Researcher: The target is the regulatory protein RecX from Orbaceae.

Target sequence: MTFSGVEKTLYYKAVQLLAQRSHSTVELKQKLVIYASKKYDNLDSLSKHIEAVINHCLSHHWLDDQDYINQYIAIRARKGYGKHRIVMELKQKGLDSSLISSLIHQKEIDWVQLAYRQVKKKCNSFKNADAQQKVKIRQFLLYRGFSHGDICDVFTLFR

Starting nanobody sequence: EVQLQASGGGLVQAGGSLRLSCAASGSLGKNSILAWYRQSPGKERELVAKSYNGYTGYADSVKGRFTISNDAAKNTVDLQMNSLKPEDTAVYYCNAVNFDLHYTGISYNDVWGQGTQVTVSS

Structure prediction before any mutation:
């Protein structure tokens, strides 16, 4: 890596950030822009310097958007969030939509079972729930980002 | 493309106040670096104040006297100038810098408003 003064400073900041946790490519770029804008008045060559640092991090596998998406899906699914919400959150982070779609479908996640577990946590006796309670549970699962089809399957499982 | 229009300049006596306003023709996204610059006769243009994602920064010569603020709802960035001195006499320019961050690359956009004259008489 050929260091300039600004690139060297940005590189050290990138390493510091990546040592704390993984980042998506866009997220790291954003943090480097924020950092540089506070530190420097002249930002004319900033995008060139950031790209050099990002490419270095990519070449050493410190950044990997595929790994980031896989980890994010696993973590959010374990927290009881459904496919639609996870995809929406990943898109808002600036990740490649076709990569998100490929990876979310490739994961062997039983979304119906996850939704079922959320119902059991939310309602001790869903089988005996009245119509108003079932409407509230459906709204809860939709808020969590489960699909209508998966929610319908969950309700079938409680019969 | 976003266009910037500055207003609020004029003649004021030393010790007075002025508020400059810079209106944007489109959304000034959260990732825009908003700034005011000034240029006095015979001098190079200098940064006066900048704002980015809640952070503000000021030139030493205006610190404590000038305040930059932005209103995302109005798409404006303002410069409140208090305790004005004859040395503050200059043409003031607003500027917006936007980094369009994408997983494949970064685009840099640099937009300048027309200058507005501020004259501070002794």
């Amino acid at each position: 890596m050929t260091f300039s003064g600004v690139e060297k400073t940005l590189y050290y900041k990138a390493v510091q950030l990546l040592a704390q946790r993984s980042h998506s490519t866009v997220e790291l770029k954003q943090k480097l822009v924020i950092y540089a804008s506070k530190k420097y008045d002249n930002l004319d060559s900033l995008s060139k310097h950031i790209e050099a640092v990002i490419n270095h991090c990519l070449s050493h596998h410190w950044l990997d958007d595929q790994d980031y998406i896989n980890q994010y899906i696993a973590i959010r699914a374990r927290k009881g969030y459904g496919k639609h919400r996870i995809v929406m959150e990943l898109k808002q982070k600036g990740l490649d939509s076709s990569l998100i779609s490929s990876l979310i479908h490739q994961k062997e996640i039983d979304w119906v079972q996850l939704a079922y577990r959320q119902v059991k946590k939310k309602c001790n006796s869903f089988k005996n729930a009245d119509a108003q309670q079932k409407v509230k549970i459906r709204q809860f699962l939709l808020y969590r980002g489960f699909s209508h089809g998966d929610i319908c399957d969950v309700f079938t499982l409680f019969r | 493309e976003v266009q910037l229009q500055a207003s609020g300049g004029g003649l004021v006596q030393a010790g007075g106040s002025l508020r400059l306003s810079c209106a944007a023709s489109g959304s000034l996204g959260k990732n825009s670096i908003l700034a005011w610059y000034r240029q006095s006769p015979g001098k190079e243009r200098e940064l006066v104040a900048k704002s980015y994602n809640g952070y503000t920064g000021y030139a030493d010569s205006v610190k404590g006297r000038f305040t930059i603020s932005n209103d995302a709802a109005k798409n404006t960035v303002d410069l409140q100038m208090n305790s004005l001195k004859p040395e503050d006499t200059a043409v003031y320019y607003c500027n917006a810098v936007n980094f369009d961050l994408h997983y494949t690359g970064i685009s840099y956009n640099d937009v300048w408003g027309q200058g507005t004259q501020v004259t501070v008489s002794s």

Modeller: Every structure here, and every gain, loss or lack of change, is a computed estimate rather than a measurement.

Researcher: Numbering each chain sequentially, what happens with N31Q in the nanobody's CDR1 and H102D in CDR3?

Modeller: The pair is predicted to be severely damaging. Originally, Asn31 hydrogen-bonds to the target's Gln30, and the backbone of His102 to its Lys29. The mutant cannot be placed reliably, so neither edit can be singled out.

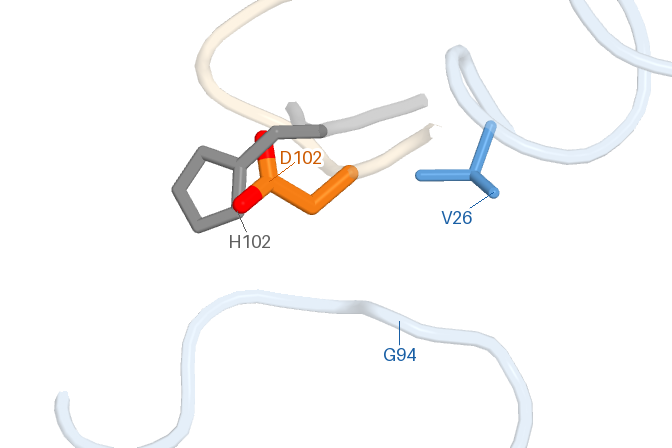
H102D near target Val26 and Gly94, with the old side chain gray, the new one orange and target residues blue. These views use one predicted model apiece and draw its polar contacts as dashes; only those that persist from model to model count as bonds in the text.

Researcher: What about G57K in CDR2 with L101I in CDR3?

Modeller: This mutant is predicted to bind better and becomes the best design so far. Gly57 has no lasting contact, whereas Lys57 forms a salt bridge with the target's Asp41. Ile101 keeps leucine's contacts with target Lys29 and Gln30 and adds Val26 and Val33. Other contacts shift, including loss of the binder's Asn31 hydrogen bond. Charge pairing and fuller hydrophobic packing could both help, but their shares are unknown.

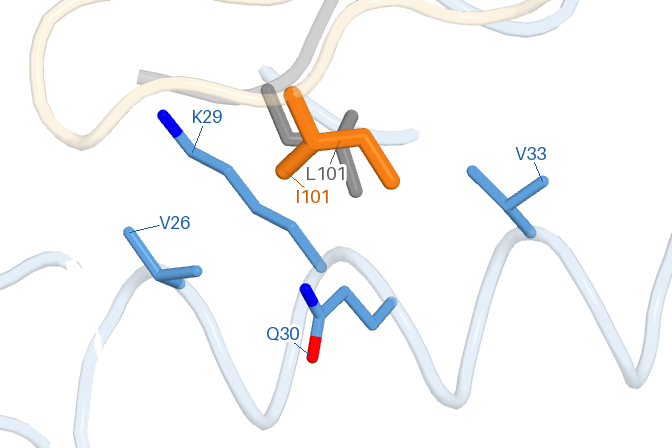
L101I with target Val26, Lys29, Gln30 and Val33.

Researcher: With those edits in place, what does N31I do?

Modeller: It is predicted to be tolerated, with no real gain, so Asn31 stays. Asparagine now lacks a steady partner, and isoleucine reaches the target's Val33. The binder's Ile106 loses its packing against target Glu51, which may offset that.

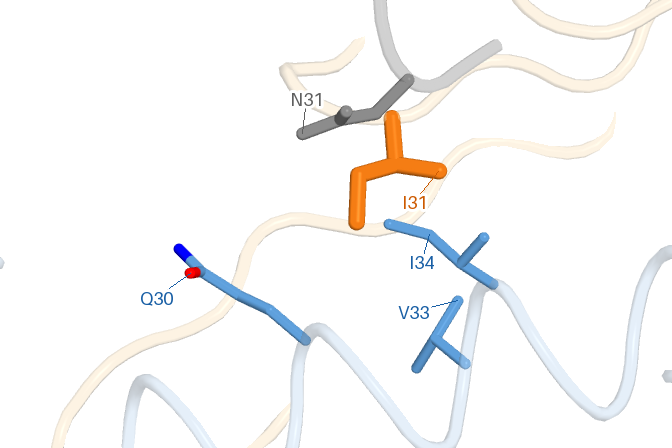
N31I beside target Gln30, Val33 and Ile34.

Researcher: And Y52W in CDR2?

Modeller: The calculation disfavors it. Tyr52 rests against the target's helix at Ile34 and Ser37, and tryptophan extends that to Lys38. The larger ring may be awkward here. Elsewhere, the binder's Tyr108 gains a hydrogen bond to target Asp44, but its Asp110 comes near that same negative charge.

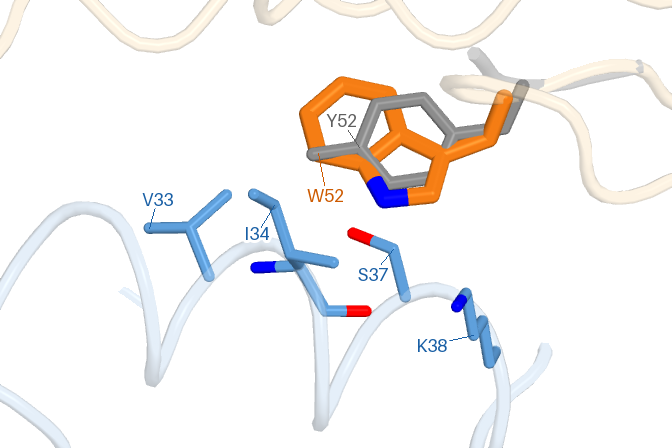
Y52W with target Val33, Ile34, Ser37 and Lys38.

Researcher: How does Y52R fare alongside Y108F in CDR3?

Modeller: It comes out far behind in the prediction. In the best design so far, Tyr52 contacts target Ile34 and Ser37, and Tyr108 lies against Leu43 and Asp44. The edits add a positive charge and remove a hydroxyl, but no dependable binding arrangement emerges to show which matters.

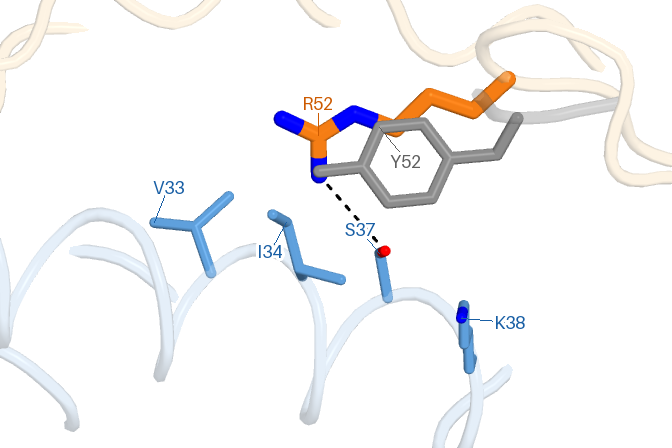
Y52R near target Val33, Ile34, Ser37 and Lys38.

Researcher: What about Y55N, in CDR2?

Modeller: It is predicted to destabilize the complex. Both residues touch the target's Lys38, so the contacts alone don't explain this. Tyrosine's ring may cover the lysine's long hydrocarbon stem better than a short amide can.

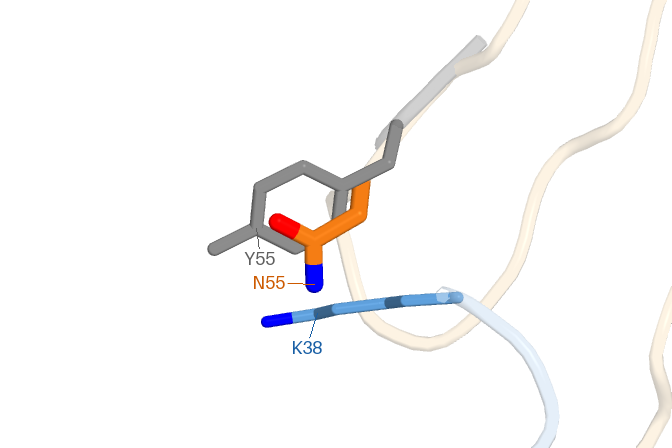
Y55N next to target Lys38.

Researcher: What does Y52V do?

Modeller: It is predicted to be advantageous and joins the best design so far. Valine keeps the contact with target Ser37 and gives up Ile34, while the binder's Tyr108 gains a hydrogen bond to target Asp44. Tryptophan also brings that bond yet falls behind, so a likelier explanation is that a compact side chain lets the binder settle against this helix.

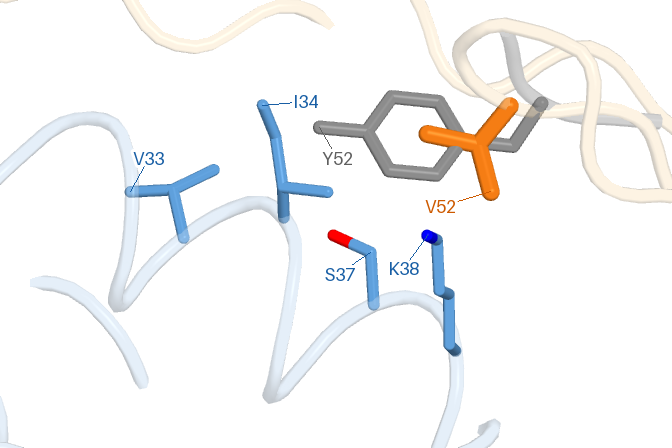
Y52V with target Val33, Ile34, Ser37 and Lys38.

Researcher: On that design, how do Y55R and Y108F do together?

Modeller: The mutant is predicted to bind much worse. Arg55 touches target Lys38 as tyrosine does, but brings like charges together. Phe108 trades Leu43 and Asp44, hydrogen bond included, for the target's Val33 and Leu46. Despite some new contacts elsewhere, the binder's Phe99 loses target Leu43 and Leu46, and its Ile106 loses a backbone hydrogen bond to Glu51. Repulsion, a rearranged CDR3 or both could be responsible.

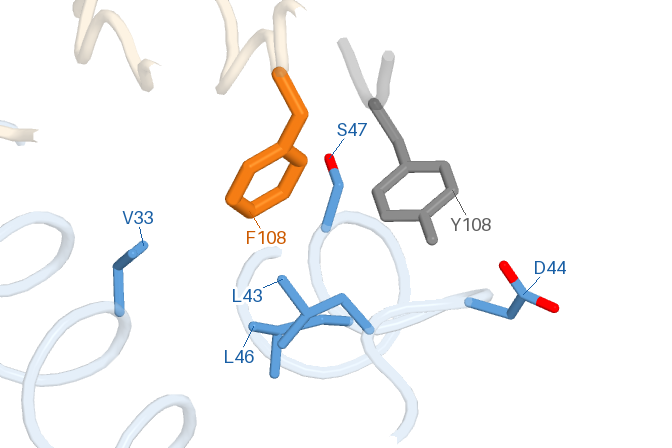
Y108F among target Val33, Leu43, Asp44, Leu46 and Ser47.

Researcher: And K50L in CDR2 with D110K in CDR3?

Modeller: That combination is disfavored by the calculation. Lys50 forms a salt bridge with target Asp41 and hydrogen-bonds to the backbone of Ser37 and Tyr40. Leucine only grazes Ser37, and the binder's Val52 loses its contact there. Lys110 turns a like-charge encounter with target Asp44 into a salt bridge, which apparently cannot make up for the lost network.

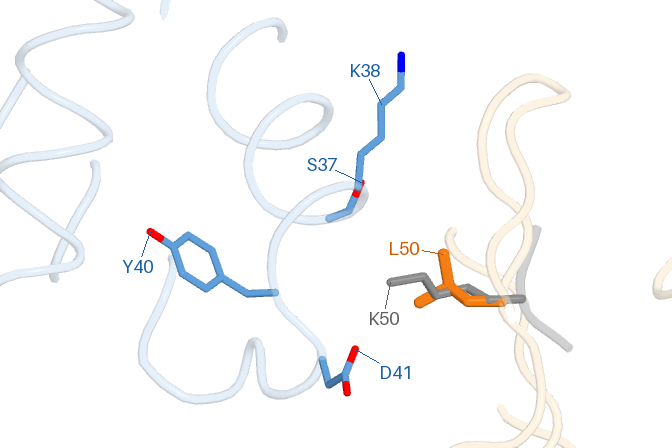
K50L near target Ser37, Lys38, Tyr40 and Asp41.

Researcher: What about K50W alone?

Modeller: It is predicted to be highly damaging, and the binder's position becomes uncertain. Lysine's amino group suits the backbone oxygens and acidic Asp41 where the target's helix ends. A bulky, neutral ring probably cannot replace those interactions.

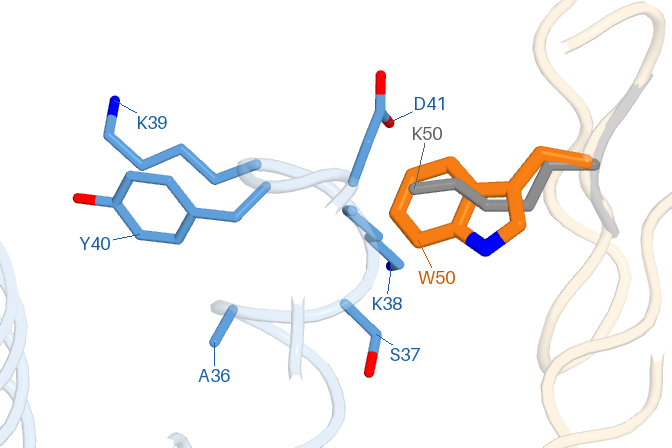
K50W overlaid on the earlier design's pose, near target Ser37, Lys38, Tyr40 and Asp41.

Researcher: How does CDR3 take G105I with Y108D?

Modeller: The pair is predicted to destabilize the complex greatly, leaving no trustworthy pose. Gly105 only brushes target Lys29 and Glu51, while Tyr108 contacts Leu43 and hydrogen-bonds to Asp44. Isoleucine might strain the loop, and aspartate might repel Asp44, but the effects cannot be separated.

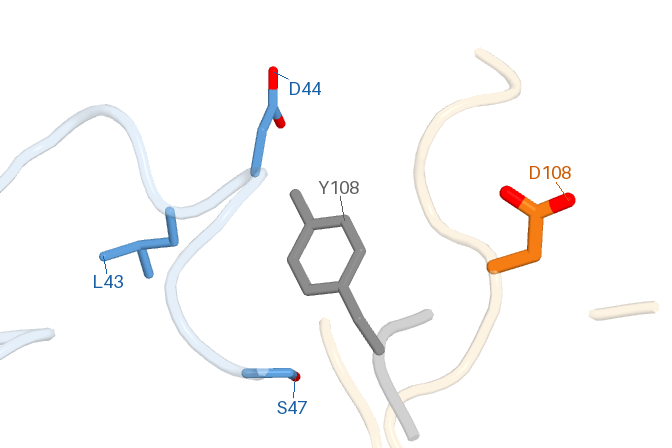
Y108D overlaid on the earlier design's pose, near target Leu43, Asp44 and Ser47.

Researcher: What does N31I do now that Val52 is present?

Modeller: Again the prediction is neutral, and the edit is left out. Here Asn31 touches target Ile34, and isoleucine adds Gln30 and Val33. Extra hydrophobic contact at this position seems to bring little.

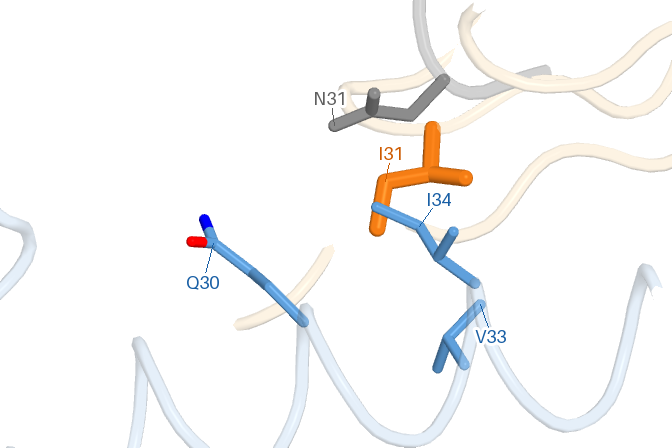
N31I with target Gln30, Val33 and Ile34.

Researcher: And Y103I in CDR3?

Modeller: This mutant comes out behind in the prediction. Isoleucine keeps tyrosine's backbone hydrogen bond to target Lys29 and its contact with Asp96, and adds Leu95. However, the binder's Ile106 and Tyr108 lose their hydrogen bonds to target Glu51 and Asp44, suggesting that the branched side chain unsettles the loop.

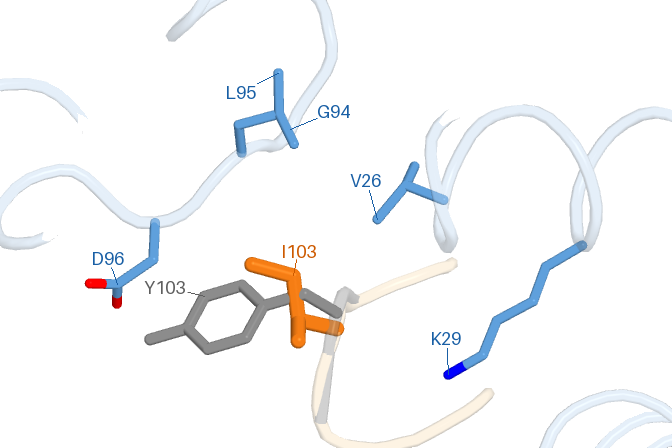
Y103I near target Lys29, Gly94, Leu95 and Asp96.

Researcher: What happens with Y108Q?

Modeller: It is predicted to stabilize the complex and is carried forward. In place of tyrosine's hydrogen bond to target Asp44, glutamine bonds to the backbone of Leu43, Leu46 and Ser47 and to the Ser47 side chain, nestling against Ser45 through Ser47. Its flexible amide both donates and accepts hydrogen bonds, which plausibly suits exposed backbone where a loop enters a helix. That seems to outweigh losses elsewhere, including the backbone bond from the binder's Tyr103 to target Lys29.

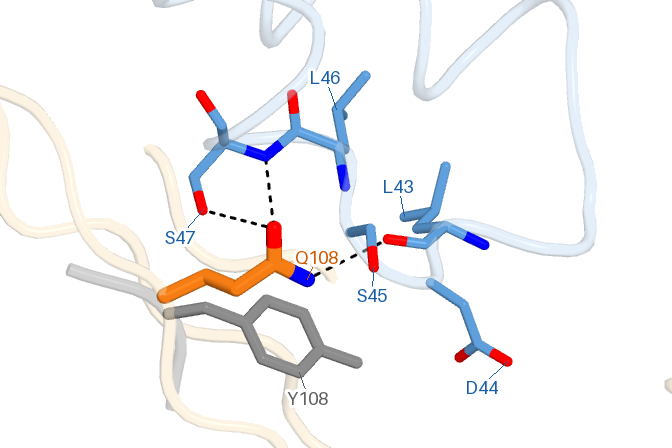
Y108Q with target Leu43, Asp44, Ser45, Leu46 and Ser47.

Researcher: With Gln108 kept, what about F99Q and Y103N, both in CDR3?

Modeller: The calculation strongly disfavors them, and finds no convincing placement. Phe99 sits against target Val33, Leu46 and Ser47, and Tyr103 against Asp96. Replacing both rings with amides probably removes useful packing, though the blame cannot be divided.

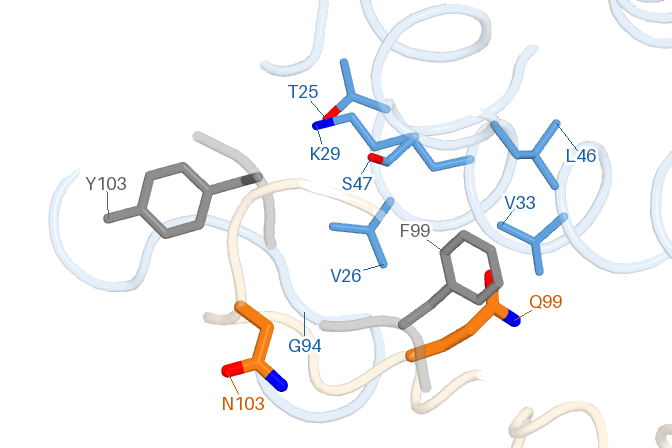
F99Q and Y103N overlaid on the earlier design's pose, near target Lys29, Val33, Leu46, Ser47 and Gly94.

Researcher: Which design is best overall?

Modeller: The one carrying Y52V, G57K, L101I and Y108Q. It is predicted to bind far better than the start, with a confidently modelled interface.

Final sequence: EVQLQASGGGLVQAGGSLRLSCAASGSLGKNSILAWYRQSPGKERELVAKSVNGYTKYADSVKGRFTISNDAAKNTVDLQMNSLKPEDTAVYYCNAVNFDIHYTGISQNDVWGQGTQVTVSS

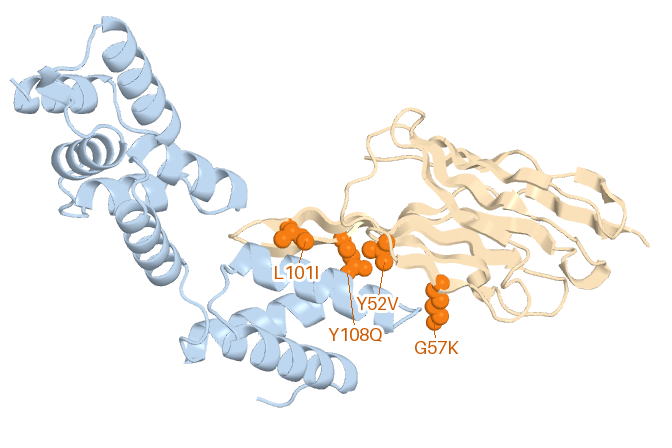
The final complex, with the target pale blue, the binder pale orange and side chains that differ from the start as orange spheres.

Researcher: What does this target want from a binder?

Modeller: The predictions favor positive charge facing the target's Asp41, from Lys50, which also bonds to nearby backbone, and possibly Lys57. They favor compact valine at binder position 52 against Ser37, tyrosine at 55 against Lys38, and glutamine at 108 for the backbone around Leu43 to Ser47.

The binder's Phe99, Ile101 and Ile106 supply hydrophobic packing on the target's helices, and Tyr103 meets Asp96. Support for Lys57, Ile101 and Phe99 comes from paired edits, and Ile106 is never varied. Isoleucine at binder position 31 makes little difference.

The predictions argue against tryptophan at binder positions 50 or 52, asparagine at 55 and isoleucine at 103. More tentatively, they discourage like charges facing the target's Lys38 or Asp44, although the binder's Asp110 remains near the latter. Extra contacts do not reliably improve predicted binding, especially when existing hydrogen bonds are lost in exchange.